The starting design was an 86-residue helical minibinder, modeled with its first helix lying against the flagellar protein FliS from Eubacteriales.

Target sequence: MIEKEYLAGRVASANDAQLVAIVYEGLIDSLNESIDNIKKGDIQRLGESINKCREILAELIATLSGDSEIAMNYKSLYMYVNELITKAHISMDTEKLYEAVKVVTPLHEGWSELGEKLFKESIENGKASQAVSGMTYGNGYLNEQFTGSGNKWEKG

Starting binder sequence: NAMIRKIHRKLRFFRVFVGSKDTAIAFLEEAKEQLRNDPDFSEDSQLVIDKMDEAIEELEALEDDPSEEAIGAVLQPVIDLIRSVL

In silico complex, binder last:
């Protein structure tokens, strides 16, 4: 299965926003794998793919920073996805996993779009490390980067 | 050090996705190169590089198709060392 090696290679070269997007892509892939395992009745592989989902969510939660309203909203969303995964595993219910995919998909799309924007900006400016600062997606960092507000220092 | 912090985050996520020892070696080699080229290179950067060299040797010593668990076990001490210098 080449999906894991493909994702791992992309992690190595990713900017901070691309990294978050890749992690969501990996989560969606593991959720879809879990759906397939339920449909096949493959209990052992289902346990493995569910565990992968939980590992990814644990790292997403661990990388949140601060106690801002945005960070707490992300944490609540991840806890909801964990709940859906648990219910799906207990009841062998693919509907809960489809719901989890629906919850994560817009996050994947949003972070992918920011990641591409930041990558294009780094190429145009000749700097590969534009997003070197510690990325904190729970502190509204995405909104600040999207607004392009860095040139508002007029009190001089 | 911002480069060390960036590499730490990437390695934590990479460990979750790693599928082969060859990919893990390639990741560590790229990370070492990024540290060597970092304008803010420090004694901590060298400590991280040394630990990555040790991990690469351990990965090379594993069987040709090691389990993901075996690969992760080699990577975890690198993650732990980096955490200790941040």
């Amino acid at each position: 299965m080449i999906e894991k090696e493909y994702l791992a290679g992309r992690v190595a070269s990713a900017n901070d926003a691309q990294l978050v997007a890749i992690v969501y892509e990996g989560l969606i892939d593991s959720l879809n794998e879990s759906i397939d395992n339920i449909k096949k009745g493959d209990i052992q592989r289902l346990g493995e793919s569910i565990n992968k989902c939980r590992e990814i969510l644990a790292e997403l939660i661990a990388t949140l920073s601060g106690d801002s309203e945005i960070a707490m909203n992300y944490k609540s969303l991840y806890m909801y996805v964990n709940e859906l995964i648990t219910k799906a595993h207990i009841s062998m219910d693919t509907e809960k996993l489809y719901e989890a995919v629906k919850v994560v998909t817009p996050l994947h799309e949003g972070w992918s779009e920011l990641g591409e924007k930041l990558f294009k900006e780094s190429i145009e400016n000749g700097k590969a490390s534009q997003a070197v600062s510690g990325m904190t997606y729970g502190n509204g960092y995405l909104n600040e980067q999207f607004t392009g507000s860095g040139n508002k220092w007029e009190k001089g | 050090n911002a480069m060390i912090r960036k590499i730490h985050r990437k390695l934590r996520f990479f460990r979750v996705f790693v599928g082969s020892k060859d990919t893990a070696i390639a990741f560590l080699e790229e990370a070492k190169e990024q540290l060597r080229n970092d304008p803010d290179f420090s004694e901590d950067s060298q400590l991280v590089i040394d630990k990555m060299d040790e991990a690469i040797e351990e990965l090379e010593a594993l069987e040709d198709d090691p389990s993901e668990e075996a690969i992760g076990a080699v990577l975890q001490p690198v993650i732990d060392l980096i955490r200790s210098v941040l």

From helix 1, the binder's Phe13 and Phe17 rested on a hydrophobic target patch that included Leu19, Val23 and Ile56, while its Arg9, Lys10 and Arg12 made polar contacts nearby. A loop and helices 2 and 4 also touched the target. All structures and binding effects described here were computed, and none was tested by experiment. Each variant was built on and compared with the reference, the best design up to that point, initially the starting design.

T23D replaced a helix 2 threonine that hydrogen-bonded to target Glu5. Predicted affinity was essentially unchanged, and the mutation was not kept. The aspartate lay against target Ala8 and bonded to its backbone, apparently trading one contact for another of similar worth.

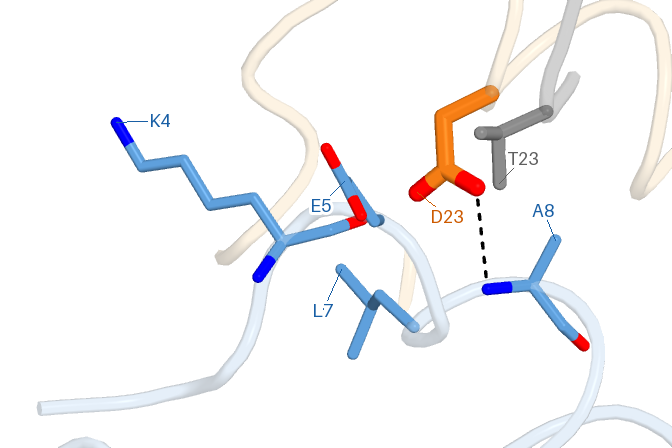
T23D near target Glu5 and Ala8, with the old side chain gray, the new one orange and target residues blue. The close-ups each come from a single predicted structure, whose polar contacts are dashed; the discussion ignores those that don't recur across predictions.

R12E+F14L altered two helix 1 residues: Arg12, which formed a salt bridge with target Glu59, and Phe14, which touched target Ala8. The calculation strongly disfavored the pair and gave no reliable pose. A glutamate facing Glu59 would probably be repelled, although the two mutations' effects could not be separated.

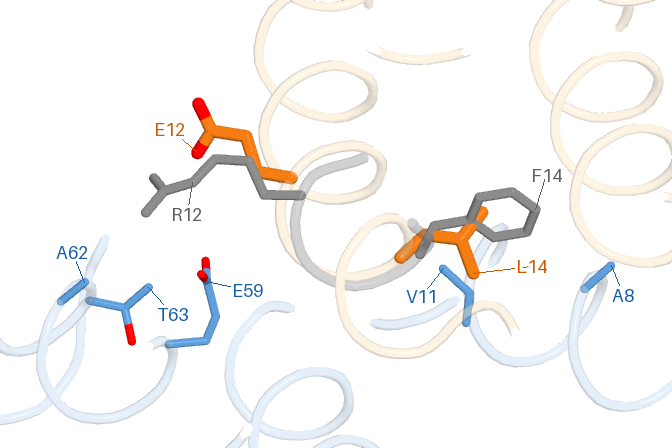
R12E+F14L with target Ala8, Val11 and Glu59.

K10F put phenylalanine in place of the helix 1 lysine that hydrogen-bonded to the target backbone at Ala12 and Ala14. Predicted affinity was much lower. The binder could not be placed with confidence, plausibly because the ring has no donor to offer backbone carbonyls.

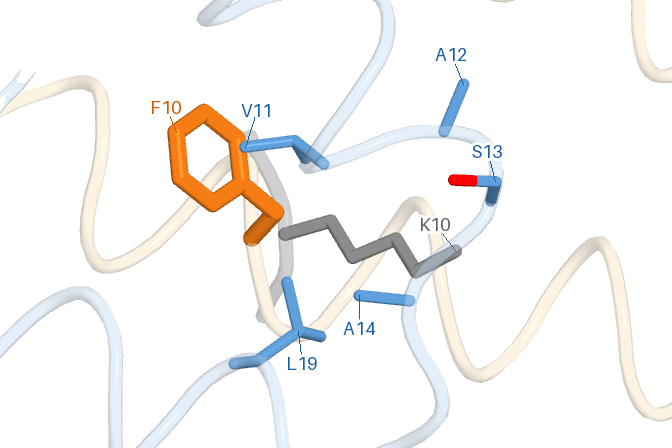
K10F beside target Ala12, Ala14 and Leu19.

A2G removed a methyl group near the start of helix 1, where there was no consistent target contact. It was predicted to be tolerated, without gain. Glycine also stayed out of the interface, which likely explains the indifference.

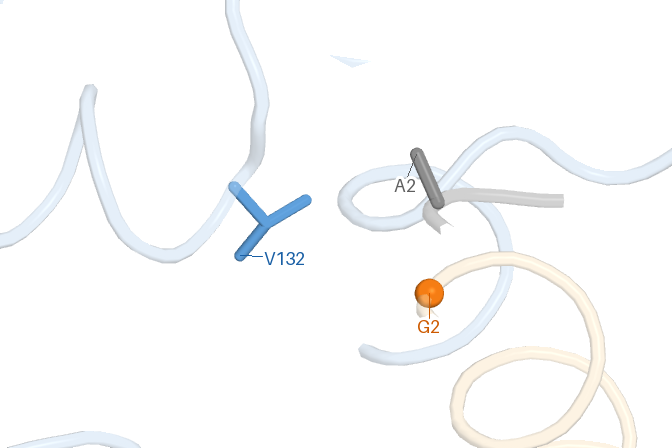
A2G with target Val132.

V16A shortened a helix 1 residue whose backbone hydrogen-bonded to target Lys52. The predicted effect was negative, and no dependable pose emerged. Alanine can make the same backbone bond, so the loss more likely reflected the missing hydrophobic bulk.

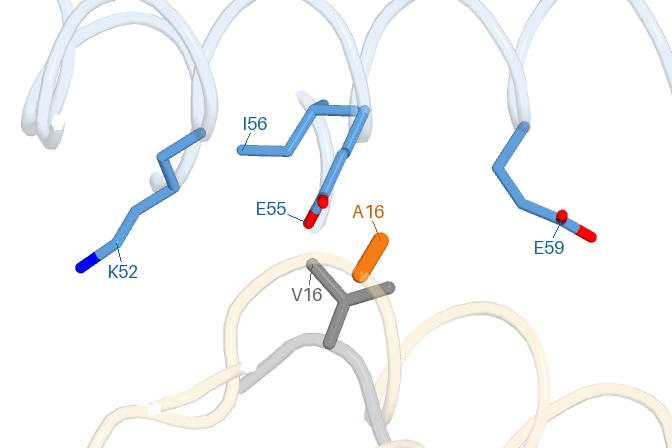
V16A near target Lys52, Glu55 and Ile56.

F17W+S20R enlarged the ring that contacted target Leu7, Val23, Gly26 and Ile56, and replaced a loop serine bonded to target Glu5. Together they were predicted to be damaging. Tryptophan may have crowded the patch, but with an uncertain pose and two mutations, the cause remained open.

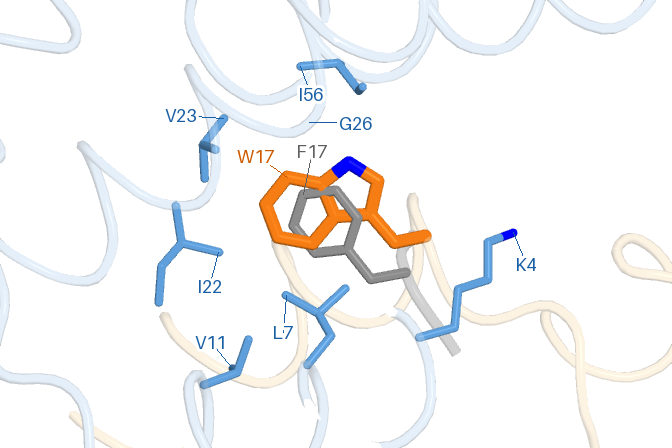
F17W among target Leu7, Val23, Gly26 and Ile56.

R12Y changed only the arginine paired with target Glu59. Predicted affinity was far lower, with no convincing placement of the binder. Tyrosine cannot form a salt bridge, and the result suggested that the positive charge, also lost in R12E+F14L, mattered here.

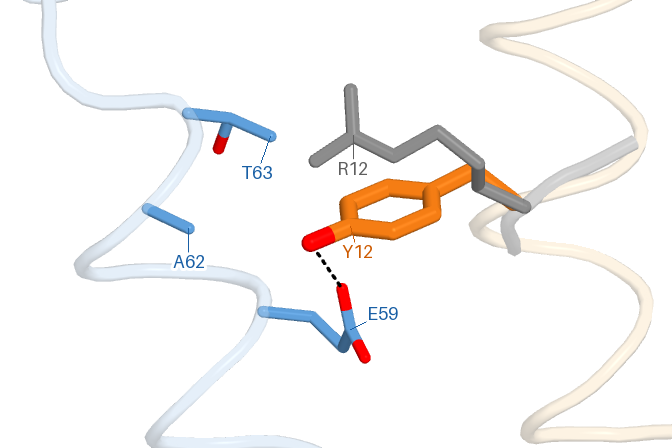
R12Y beside target Glu59, Ala62 and Thr63.

K10Y substituted tyrosine for the lysine bonded to the backbone of target Ala12 and Ala14. It was heavily disfavored by the calculation, which left the pose unresolved. Although tyrosine can donate a hydrogen bond, a hydroxyl on a rigid ring was probably a poor substitute for an ammonium group on a flexible chain.

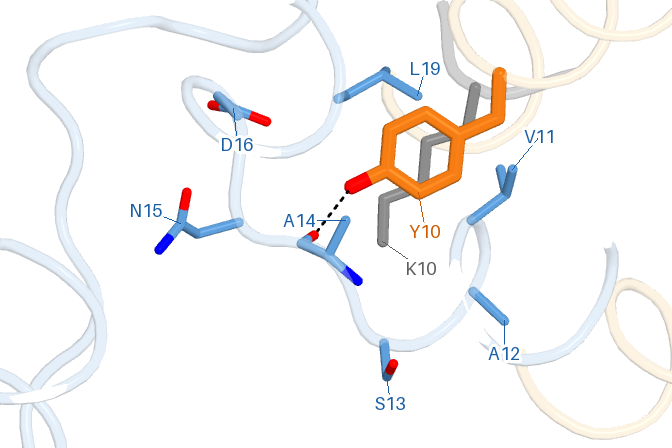
K10Y near target Ala12, Ala14 and Asp16.

S20D introduced an acid at the loop serine that bonded to target Glu5. The predicted effect was neutral, so serine stayed. Asp20 had no lasting target contact, and binder Phe14 and Thr23 lost theirs. New contacts may have compensated, from binder Glu30 and Gln34 to target Ala12 and from binder Glu68 to target Lys52.

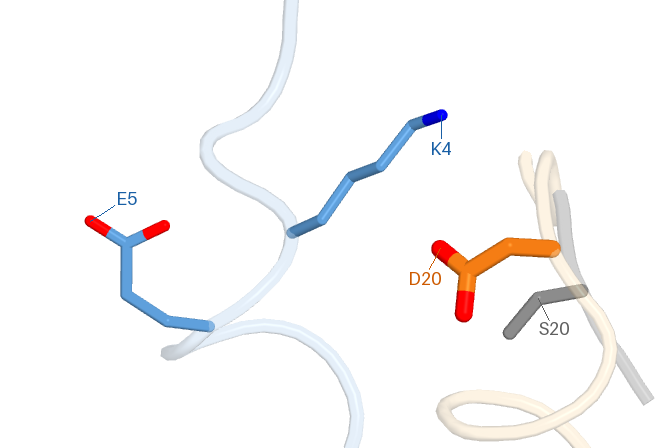
S20D with target Lys4 and Glu5.

F17K placed a charged side chain where phenylalanine had met target Leu7, Val23, Gly26 and Ile56. Predicted affinity was lower, and the model offered no trustworthy pose. Burying a charge among nonpolar residues costs it its hydration, a likely source of the penalty.

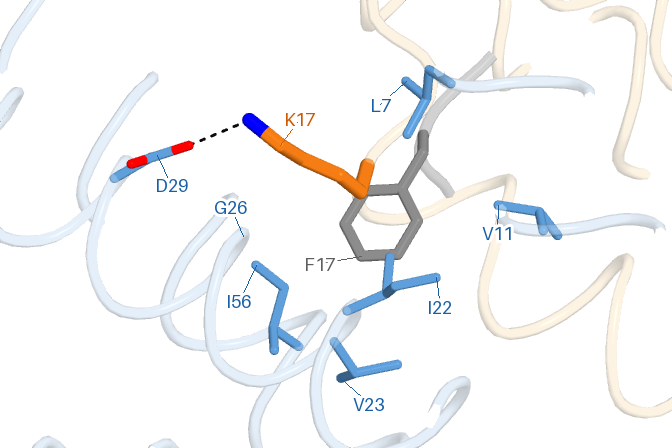
F17K among target Leu7, Val23 and Ile56.

K6Y+K10S replaced two helix 1 lysines: Lys6, which grazed target Ala14 and Asp16, and Lys10, with its bonds to the target backbone. The combination was predicted to be severely damaging, and its contacts could not be assigned. Serine was probably too short to reach the partners of Lys10, though K6Y may have contributed.

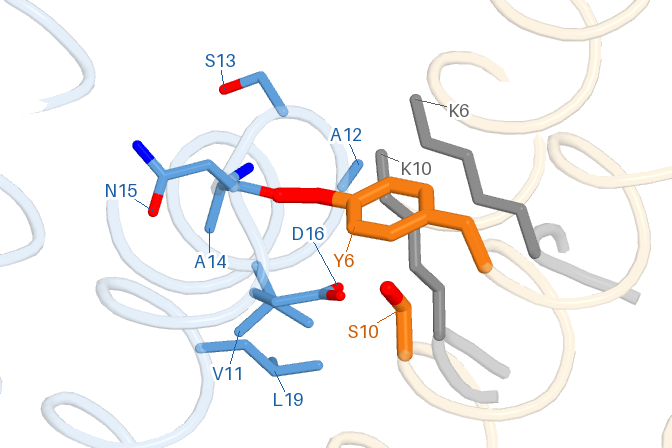
K6Y+K10S near target Ala12, Ala14 and Asp16.

R9I+G19K removed the arginine that formed a salt bridge with target Asp16 and gave a side chain to a loop glycine with no regular target contact. The calculation favored this variant, which became the reference. Ile9 only brushed target Leu19, Gly134 and Met135, while Lys19 formed a salt bridge with target Glu33. The binder shifted, bringing its Val16 against target Glu55 and its Glu30 against target Ala12; its Thr23 moved from target Glu5 to Leu7, and its Phe14 left target Ala8. The new charge pair or the altered seating may have helped, but neither mutation was tested alone.

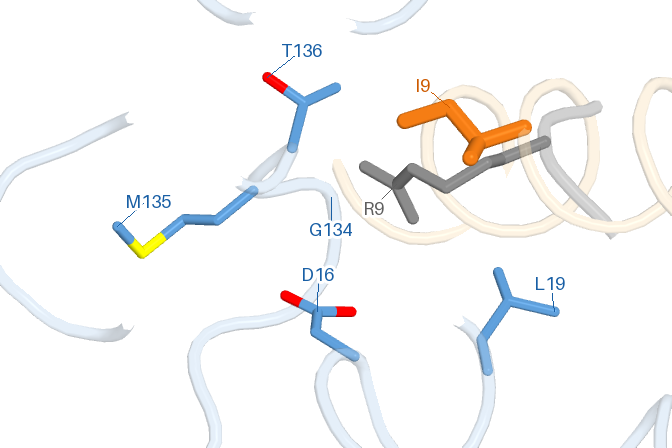
R9I with target Asp16, Leu19, Gly134 and Met135.

A26E lengthened a helix 2 alanine that lay just within reach of target Ala8. Predicted affinity was higher, and the mutation was carried forward. Glu26 packed against Ala8, as did binder Phe14 and Phe27. Since the glutamate formed no salt bridge, closer packing seemed a likelier explanation than charge.

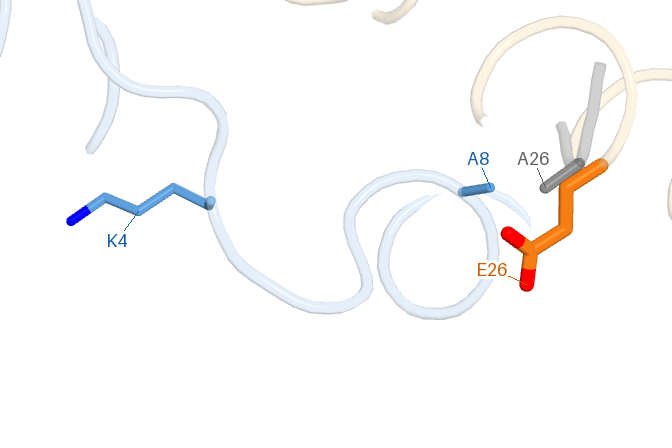
A26E beside target Lys4 and Ala8.

F17L exchanged the ring lying on target Leu7, Val23, Gly26 and Ile56 for a smaller, branched side chain. The predicted effect was large and positive, and this variant became the reference. Leu17 retained those contacts except the one with Gly26. Read alongside the lysine and tryptophan variants, this suggested a site suited to a hydrophobic residue of moderate size, although the contacts alone did not explain so large a gain.

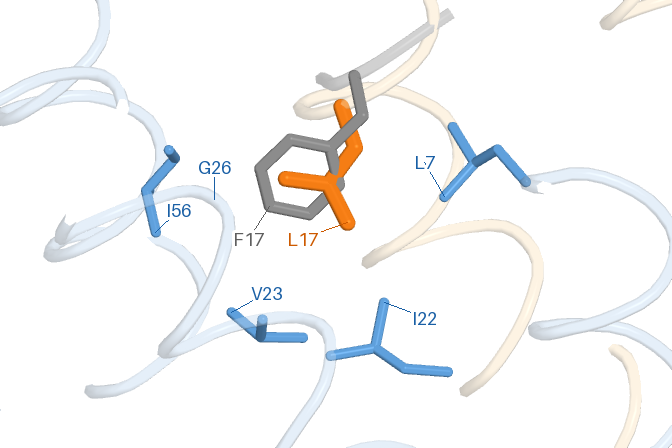
F17L among target Leu7, Val23, Gly26 and Ile56.

K10M replaced the lysine that, in the reference, lay along target Val11 and Leu19 while bonding to the backbone of Ala12 and Ala14. The calculation disfavored it. Methionine touched target Val11 and Ala12 but made neither hydrogen bond. Because the two side chains are similar in length, this pointed to lysine's ammonium group as the important feature.

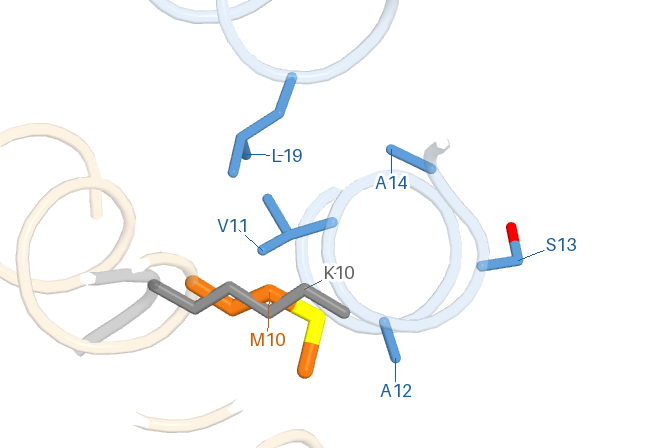
K10M near target Val11, Ala12, Ala14 and Leu19.

V18D put an acid at a loop valine in glancing contact with target Leu7. It was predicted to be damaging. Asp18 came close to target Glu33, the binder shifted, and its Leu17 lost contact with target Val23 and Ile56. Repulsion between the acids may have unseated that packing, which new peripheral contacts apparently did not offset.

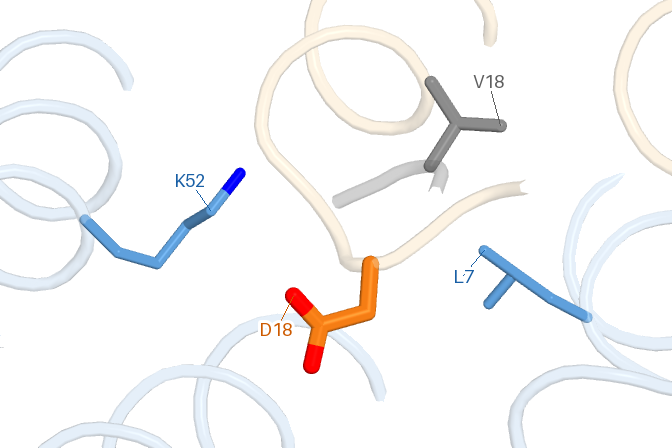
V18D with target Leu7 and Lys52.

V16L enlarged the valine that rested on target Glu55 and Ile56 and bonded through its backbone to target Lys52. Predicted affinity stayed about level, and valine was retained. Leucine preserved those contacts and reached target Glu59, and binder Lys19 and Thr23 met target Glu3. However, binder Leu17 came away from target Val23 and Ile56, so gains and losses may have canceled.

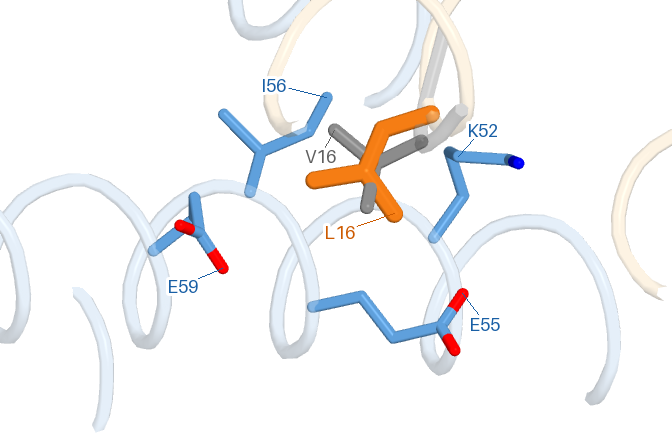
V16L beside target Lys52, Glu55, Ile56 and Glu59.

E68Q neutralized a helix 4 glutamate that formed a salt bridge with target Lys52 in the reference. It was predicted to be tolerated but no better, and was not adopted. Gln68 made only faint contact with Lys52, while binder Lys19 regained its salt bridge with target Glu33. Such peripheral charge pairs may have been interchangeable.

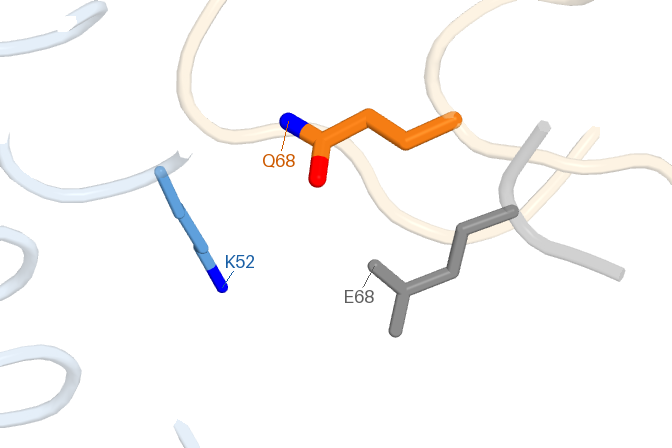
E68Q with target Lys52.

The best design overall carried R9I+F17L+G19K+A26E. Its predicted affinity was far higher than that of the starting design, and its interface was modeled with confidence.

Final binder sequence: NAMIRKIHIKLRFFRVLVKSKDTAIEFLEEAKEQLRNDPDFSEDSQLVIDKMDEAIEELEALEDDPSEEAIGAVLQPVIDLIRSVL

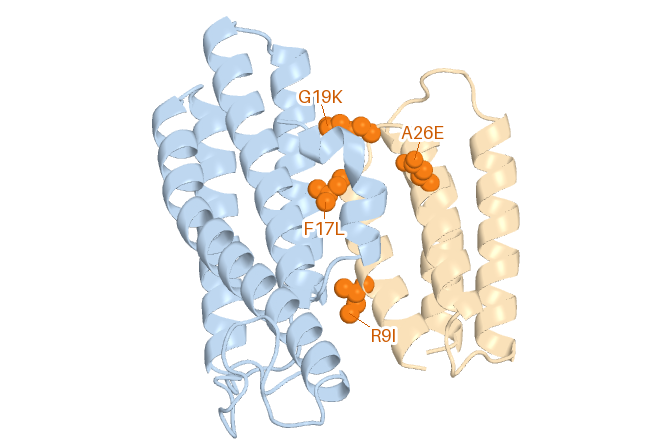
The final complex, with the target pale blue, the binder pale orange and the side chains of R9I+F17L+G19K+A26E as orange spheres.

Against this target, the predictions favored a binder whose first helix presented a hydrophobic face between polar anchors. Binder Phe13 covered target Leu19, Val23 and Leu60, Phe14 met target Leu7, Ala8 and Val11, position 16 accepted valine or leucine, and position 17 did best with leucine. The anchors were Lys10, bonded to the target backbone, and Arg12, which together with Arg15 paired with target Glu59. Helix 2 added packing around target Ala8 and Ala12, notably through Phe27, and glutamate was preferred to alanine at position 26. Ile9 and Lys19 were favored as a pair, while positions 2, 20, 23 and 68 tolerated the single mutations tried. The calculations argued against replacing binder Lys10 or Arg12, shrinking position 16, placing an acid at 18, or putting a charge, and possibly a larger ring, at 17.